Researcher: How can a nanobody hold on to a surface where greasy isoleucines and valines lie among charged arginines and glutamates? Burying the former can be rewarding, but burying the latter without a partner is costly. The target is an archaeal Rieske (2Fe-2S) protein.

Target sequence: MTKIFLANYEEIPENGIKKIDFGGRPSIIIKYKGRIFAYIDVCTHLGGPLNLDNDVLRCEWHDSTFDVITGKAKSGPAPKDSKLIRLPVIIEEGKIYYVYEE

Starting nanobody: DVQLVESGGGSVQAGGSLRLSCAASGKTFSIYVMGWFRQAPGKEREGVAAGSTSGRFTYYADSVKGRFTVSLDNAENTVYLQMNSLKPEDTALYYCAALGDDTIYATDSRFYDYWGQGTQVTVSS

Predicted complex (target, then binder):
Amino acid sequence: MTKIFLANYEEIPENGIKKIDFGGRPSIIIKYKGRIFAYIDVCTHLGGPLNLDNDVLRCEWHDSTFDVITGKAKSGPAPKDSKLIRLPVIIEEGKIYYVYEE
Amino acid sequence: DVQLVESGGGSVQAGGSLRLSCAASGKTFSIYVMGWFRQAPGKEREGVAAGSTSGRFTYYADSVKGRFTVSLDNAENTVYLQMNSLKPEDTALYYCAALGDDTIYATDSRFYDYWGQGTQVTVSS
């Protein structure tokens, strides 16, 4: 398993979002109810960026919404069964790492 | 609700092996991560190993890498910890933990939703 550092857990505020660049791909890290969720920052409609709007991720271009926990589309023009690309992460000693199998 | 029951703890000599089991029951379809923590007397509880129920990702503490293997049997809703080449410093109360989230919290026990009662592992020199 390979680890790539993304952010410190404590730098992300509760109900907050951090925009990062992951390997040249825009990505987001969300802290929601104390838990970390990471996604590629690309709406499933036309690729627009996402922001946290209370309890959903909302696309800035056409207002598609996605469930924070699952990444599944909830409303708007995004395809009904579509899902954001989840980044698999591990939190170790207060640090958030992207992980992948070698 | 999910309930976790550990088994397989015991006493062994240094260099020996033990296999811990943790059976999950209840709403087990909601579990995405299962793992093992341990706590020695006078020490903080620490993460030992964890894996996603998909089998795609595993975590091991540096102190156990190459000696311990976590595995999951989704048909039996059971996570195992195979512990080889045991050392006296592995002596601890081992806890099974489970999480309804696909993020692995390797070192922070606060984020795990479900816990077993613990099983003692004692390694004598």

Modeller: Every structure and binding effect here is calculated, and none is measured. Numbering runs sequentially along each chain, with no antibody scheme. The starting design has no reliable predicted position on the target, so its residues have no contacts I can assign.

Researcher: Then what would you expect from the swap A106S, in the binder's CDR3 loop?

Modeller: Expect weaker binding, likely. Serine adds a hydroxyl to a small nonpolar side chain, but the model still cannot place the binder, so the cause is unclear. The start remains the working design.

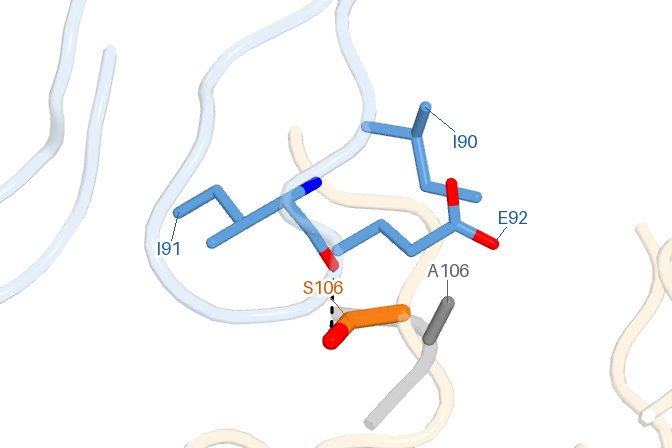
A106S near target Ile90, Ile91 and Glu92, with the old side chain gray, the new one orange and target residues blue. Here and below, any dashes link polar atoms that lie close in one sampled model; some don't hold up in repeat predictions, and the text doesn't count them.

Researcher: Summarise the consequence of Y105F, which takes the hydroxyl off the neighbouring CDR3 tyrosine.

Modeller: Reduced binding is predicted, and the swap is dropped. The ring survives and a hydrogen-bonding group is lost, but without a trustworthy pose I cannot name a partner for it.

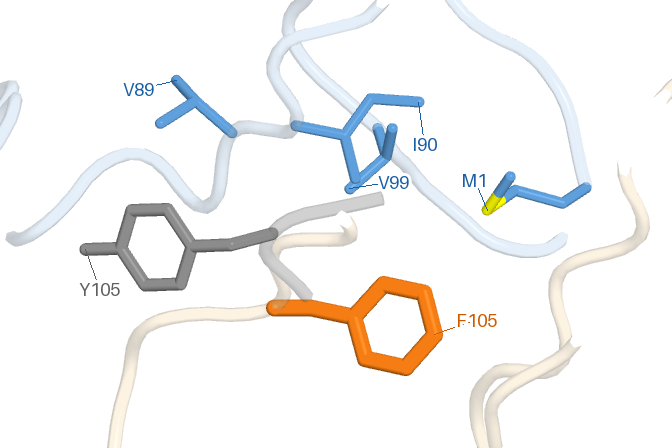
Y105F with target Met1, Val89, Ile90 and Val99, the old binder laid onto the new pose.

Researcher: What is the net effect of F57Y in CDR2 together with I104Y in CDR3? Neither old residue has a known contact.

Modeller: A net loss in predicted binding, so neither is kept. Both put a polar-tipped ring in place of a pure hydrocarbon. The placement stays uncertain, and their effects cannot be separated.

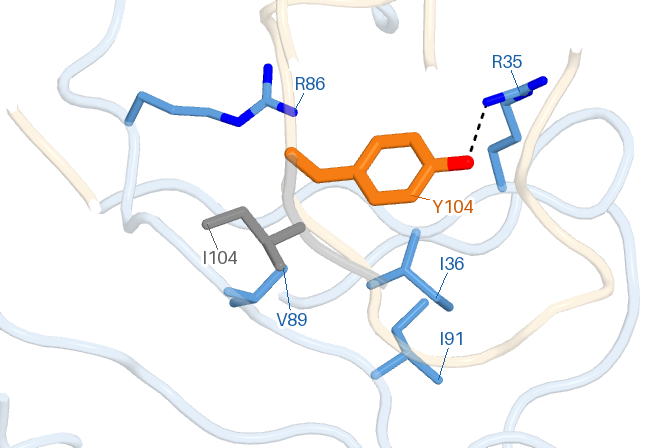
I104Y with target Arg35, Ile36, Arg86, Val89 and Ile91, the old binder laid onto the new pose.

Researcher: How does I104P, at that same isoleucine, alter the interaction?

Modeller: The modelled interaction is diminished, again with no settled pose, and Ile104 stays. Proline restricts the loop and removes a backbone NH, either of which might matter.

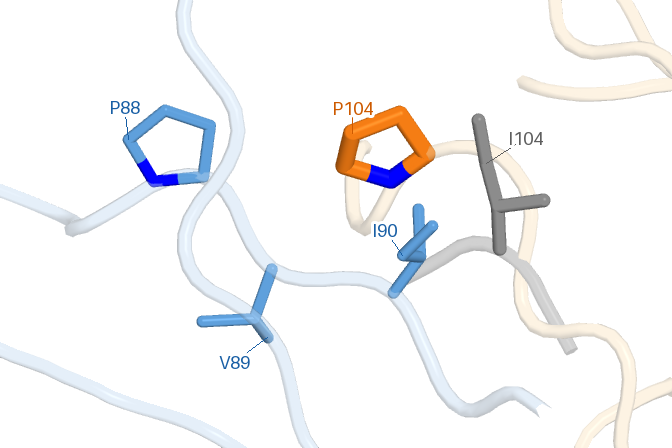
I104P beside target Pro88, Val89 and Ile90.

Researcher: Can A106K be regarded as beneficial? It puts a long, positive side chain in place of the alanine.

Modeller: No, it is predicted to be detrimental, and no dependable pose emerges. Serine and lysine are both larger and more polar than alanine, which hints that this position favors something small and nonpolar. Ala106 stays.

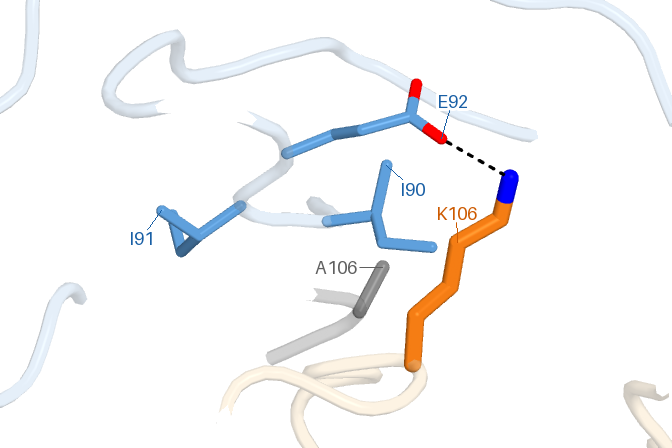
A106K beside target Ile90, Ile91 and Glu92.

Researcher: How is the favorability of binding affected by T103L, at another CDR3 residue with no assigned partner?

Modeller: It goes down in the prediction, so Thr103 is retained. Leucine adds bulk and gives up a hydroxyl, but the binder's position is too uncertain to say which counts.

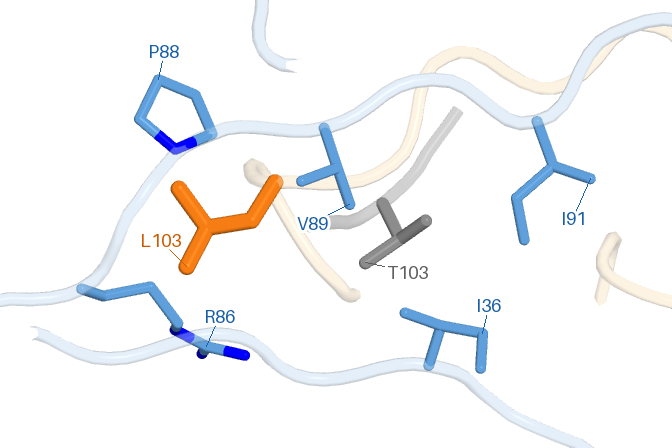
T103L among target Ile36, Arg86, Pro88, Val89 and Ile91.

Researcher: What would you expect from T107V, further along the same unplaced loop?

Modeller: Probably weaker binding. Valine has nearly the shape of threonine with a methyl replacing the hydroxyl, so polarity may be useful here, though there is no firm pose to confirm it. The working design is still the start.

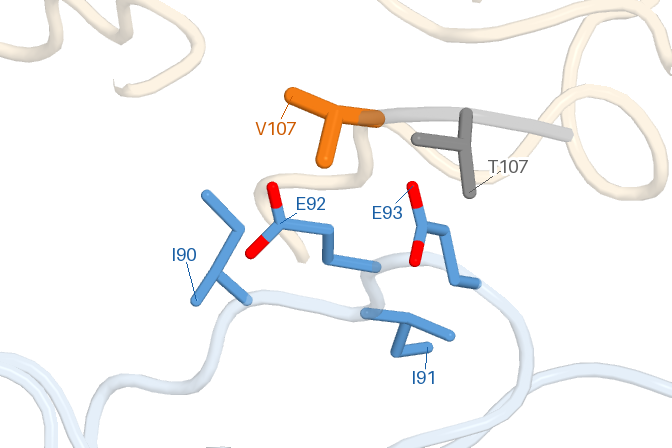
T107V near target Ile90, Ile91, Glu92 and Glu93.

Researcher: Summarise the consequence of D108S with Y112W, both in CDR3 and both without assigned contacts.

Modeller: Enhanced binding is predicted, and this candidate becomes the working design. The binder now has a credible pose, yet neither Ser108 nor Trp112 touches the target consistently, so direct contacts don't explain the gain. Removing a charge or enlarging a ring might influence the loop's shape, but neither swap can take the credit alone.

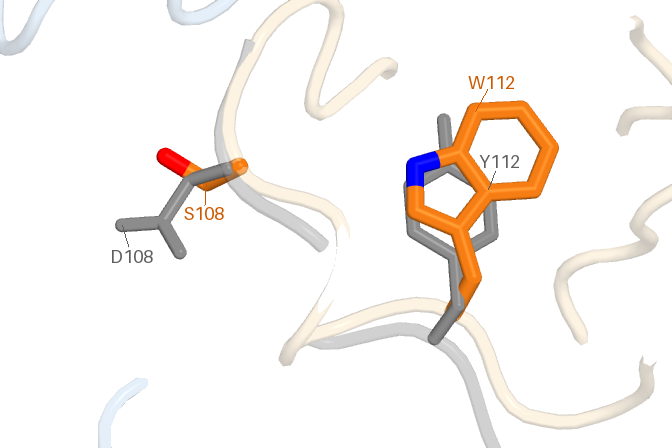
D108S and Y112W, with no target residue close enough to be drawn.

Researcher: The binder's Tyr59, in CDR2, now rests against target Ile90 and Glu92. What is the net effect of Y59I?

Modeller: A net loss in computed binding, and the pose becomes unreliable again. A short, branched isoleucine probably cannot cover the surface that tyrosine reaches, and it offers nothing polar beside the glutamate. Tyr59 stays.

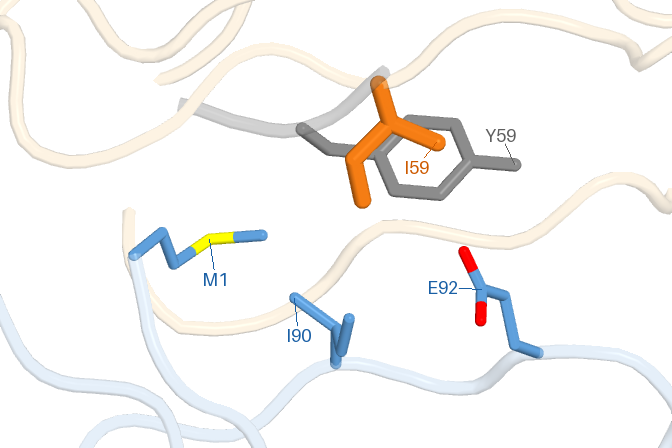
Y59I near target Met1, Ile90 and Glu92.

Researcher: How do F29S and I104F together alter the interaction? Phe29, in CDR1, makes no lasting contact. Ile104 lies against target Ile90, and its backbone hydrogen-bonds to the backbones of target Val89 and Ile91.

Modeller: The predicted interaction is enhanced, and both swaps enter the working design. Ser29 makes no lasting contact either, while Phe104 keeps the same backbone bonds and the packing on Ile90. Elsewhere, the binder's Phe57 loses contact with target Pro88 and Val99. These contacts don't account for the gain or show which swap supplies it.

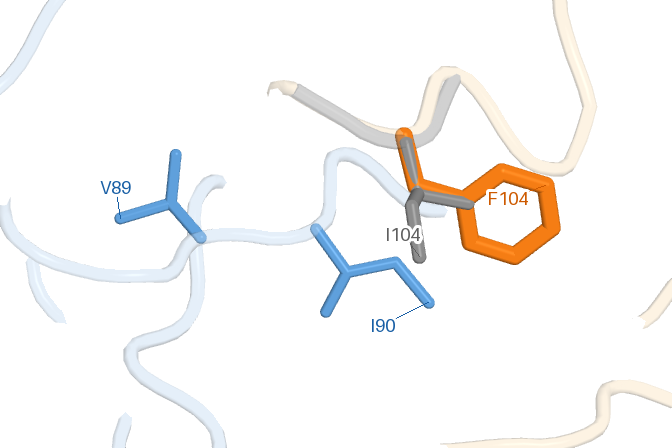
I104F beside target Val89 and Ile90.

Researcher: Can Y105P with A106G be regarded as beneficial? Tyr105 lies against target Arg35 and Ile91 and hydrogen-bonds to the backbone of Ile36. Ala106 touches target Ile90 and Glu92 and pairs its backbone with that of Ile91.

Modeller: No, the pair is predicted to be severely detrimental, and it is discarded. The model can no longer place the binder. Proline removes the ring and its hydroxyl, while glycine removes a packing methyl and loosens the chain. Either could plausibly upset a segment that lines up along the target's strand.

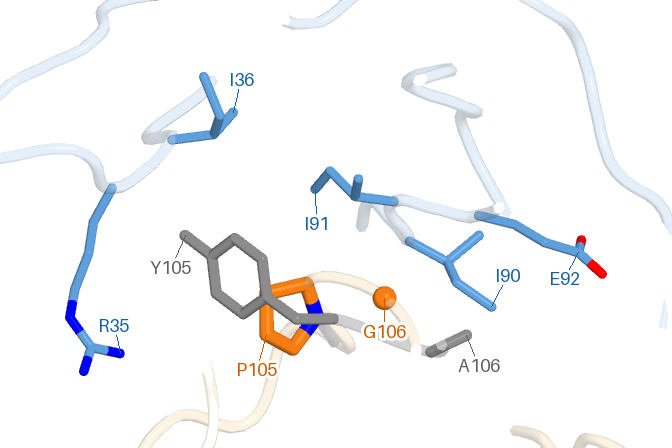
Y105P and A106G with target Arg35, Ile36, Ile90, Ile91 and Glu92, the variant laid onto the earlier design's pose.

Researcher: How is the favorability of binding affected by R56S with F104Y? Arg56, in CDR2, only grazes target Pro88 and Glu101. Phe104 has its backbone bonds to Val89 and Ile91 and its contact with Ile90.

Modeller: It falls steeply in the prediction, the pose is no longer dependable, and both are left out. Serine gives up a positive charge near a glutamate, and tyrosine may bring a hydroxyl into greasy surroundings. Tyr104 also appears in an earlier weaker candidate, but it has company both times, so the blame stays open.

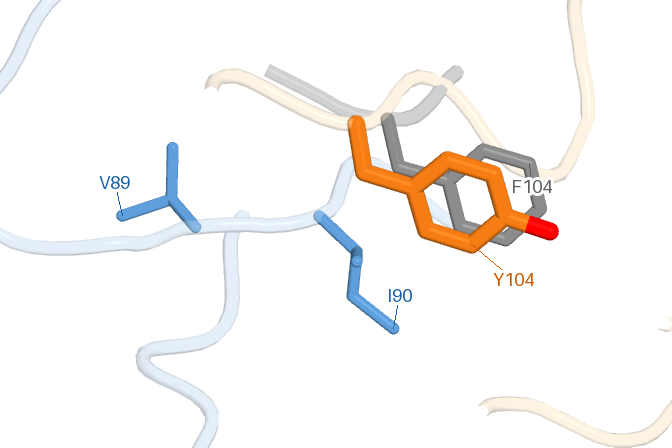
F104Y beside target Val89 and Ile90.

Researcher: The binder's Phe57 currently packs against target Met1. What would you expect from F57A?

Modeller: Expect much stronger binding, probably, and this becomes the working design. Ala57 only brushes target Met1 and Val99, while over in CDR3, Thr103 gains packing against target Ile91. My inference is that the large ring hinders the fit, and removing it lets CDR3 seat better. A side chain can touch the target and still be a liability.

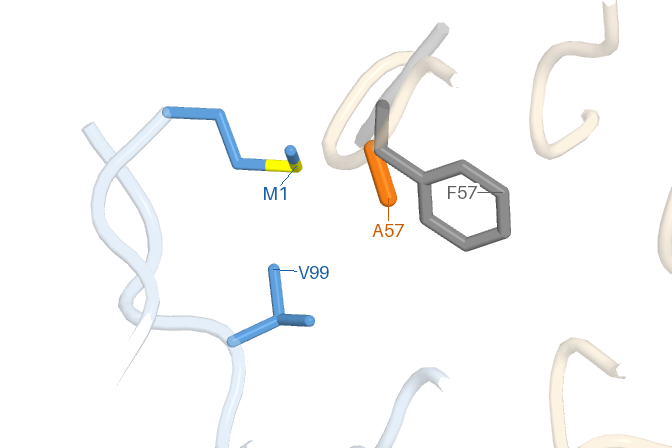
F57A near target Met1 and Val99.

Researcher: Summarise the consequence of Y59F with D101N. Tyr59 leans on target Glu92, and Asp101, in CDR3, forms salt bridges with target Arg35 and Arg86.

Modeller: Greatly reduced binding is predicted, with no reliable pose, so the working design stands. Asparagine is about the size of aspartate but lacks the charge that attracts those arginines. That is a plausible cause, although Tyr59 loses its hydroxyl in the same candidate and may share the responsibility.

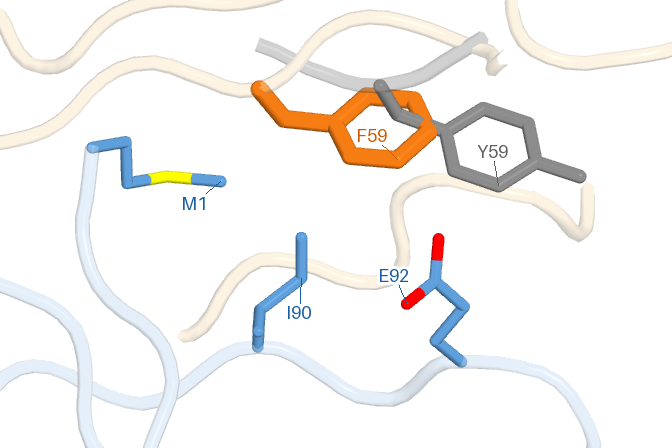
Y59F near target Met1, Ile90 and Glu92.

Researcher: What is the net effect of F104I, restoring the original residue? Phe104 still packs against target Ile90 and bonds through its backbone to Val89 and Ile91.

Modeller: Essentially no net effect is predicted, and Phe104 stays. Ile104 makes those same contacts, with some reshuffling around it. The binder's Arg56 gains a hydrogen bond to the backbone of target Arg86, Tyr59 picks up Ile90, and Thr107 picks up Glu92. Meanwhile the binder's Ala106 loses Ile90 and Phe111 loses its packing on Arg35.

Position 104 seems to need its backbone bonds and a hydrophobic side chain, with either shape serving. That hints that F29S contributes to the earlier gain, though it is never examined alone and the background has since changed.

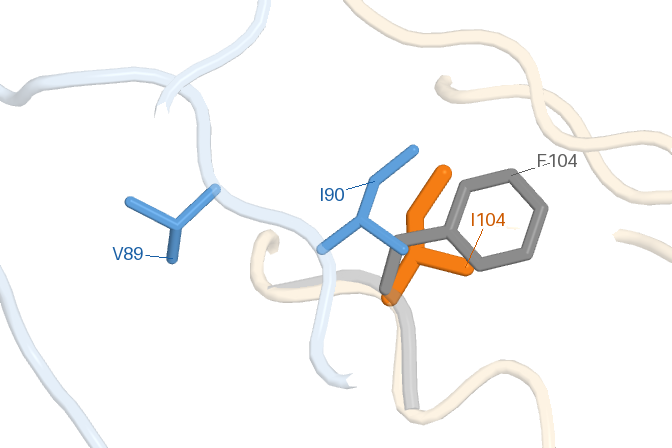
F104I beside target Val89 and Ile90.

Researcher: How do T103V and Y105S together alter the interaction? Thr103 hydrogen-bonds to target Arg86 and the backbone of Ile36, and packs against Val89 and Ile91. Tyr105 also bonds to the Ile36 backbone and lies against Arg35 and Ile91.

Modeller: The predicted interaction is sharply diminished, the binder has no settled position, and neither swap is kept. Valine preserves threonine's shape without its hydroxyl, while serine keeps a hydroxyl without tyrosine's ring or reach. Both links to Ile36 are probably compromised. The effects cannot be divided, but they agree with the earlier losses from T103L and Y105F.

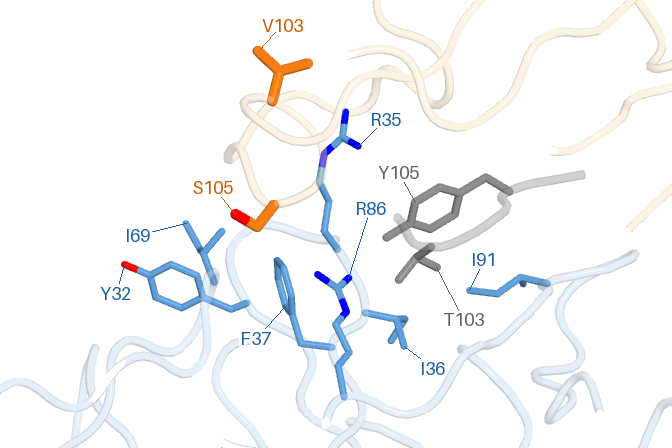
T103V and Y105S with target Tyr32, Arg35, Ile36, Phe37, Ile69, Arg86 and Ile91, the variant laid onto the earlier design's pose.

Researcher: Which design comes out best overall?

Modeller: The one carrying F29S, F57A, I104F, D108S and Y112W. It is predicted to bind far better than the start, with a confidently modelled interface.

Final sequence: DVQLVESGGGSVQAGGSLRLSCAASGKTSSIYVMGWFRQAPGKEREGVAAGSTSGRATYYADSVKGRFTVSLDNAENTVYLQMNSLKPEDTALYYCAALGDDTFYATSSRFWDYWGQGTQVTVSS

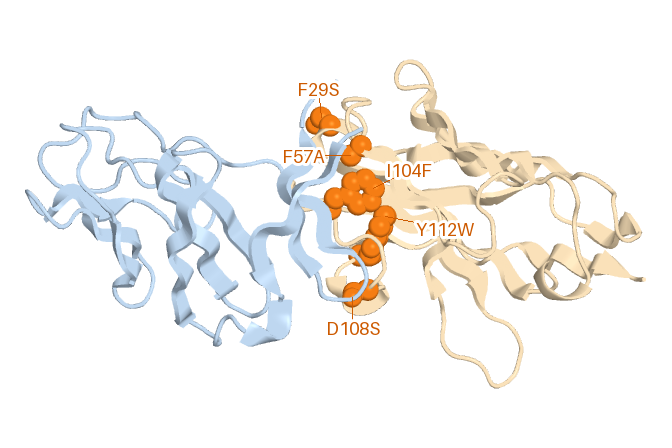
The whole final complex, with the target pale blue, the binder pale orange and the side chains that differ from the start as orange spheres.

Researcher: So what does this target want from a binder?

Modeller: The predictions favor a CDR3 that runs along the target's Val89 to Ile91 strand, pairing with it through the backbones of binder residues 104 and 106. Phenylalanine or isoleucine suits 104 and alanine suits 106, beside target Ile90. Thr103 and Tyr105 combine packing with hydrogen bonds to the Ile36 backbone, and Thr107 bonds to the backbone of target Glu93.

Around that core, the model favors complementary charges. The binder's Asp101 meets target Arg35 and Arg86, its Asp113 meets Arg35, and its Arg56 meets Glu101. Further packing comes from binder Asp102 on Arg86, Phe111 on Tyr9 and Arg35, and Tyr59 on Glu92. Position 57 does best small.

The predictions argue against a bulky ring at 57, isoleucine at 59, proline in the pairing segment, larger polar residues at 106, and removing the hydroxyls at 103, 105 or 107, though several of these rest on uncertain poses. Neutralising Asp101 or shortening Arg56 also looks risky, with the caution that each appears only alongside another swap.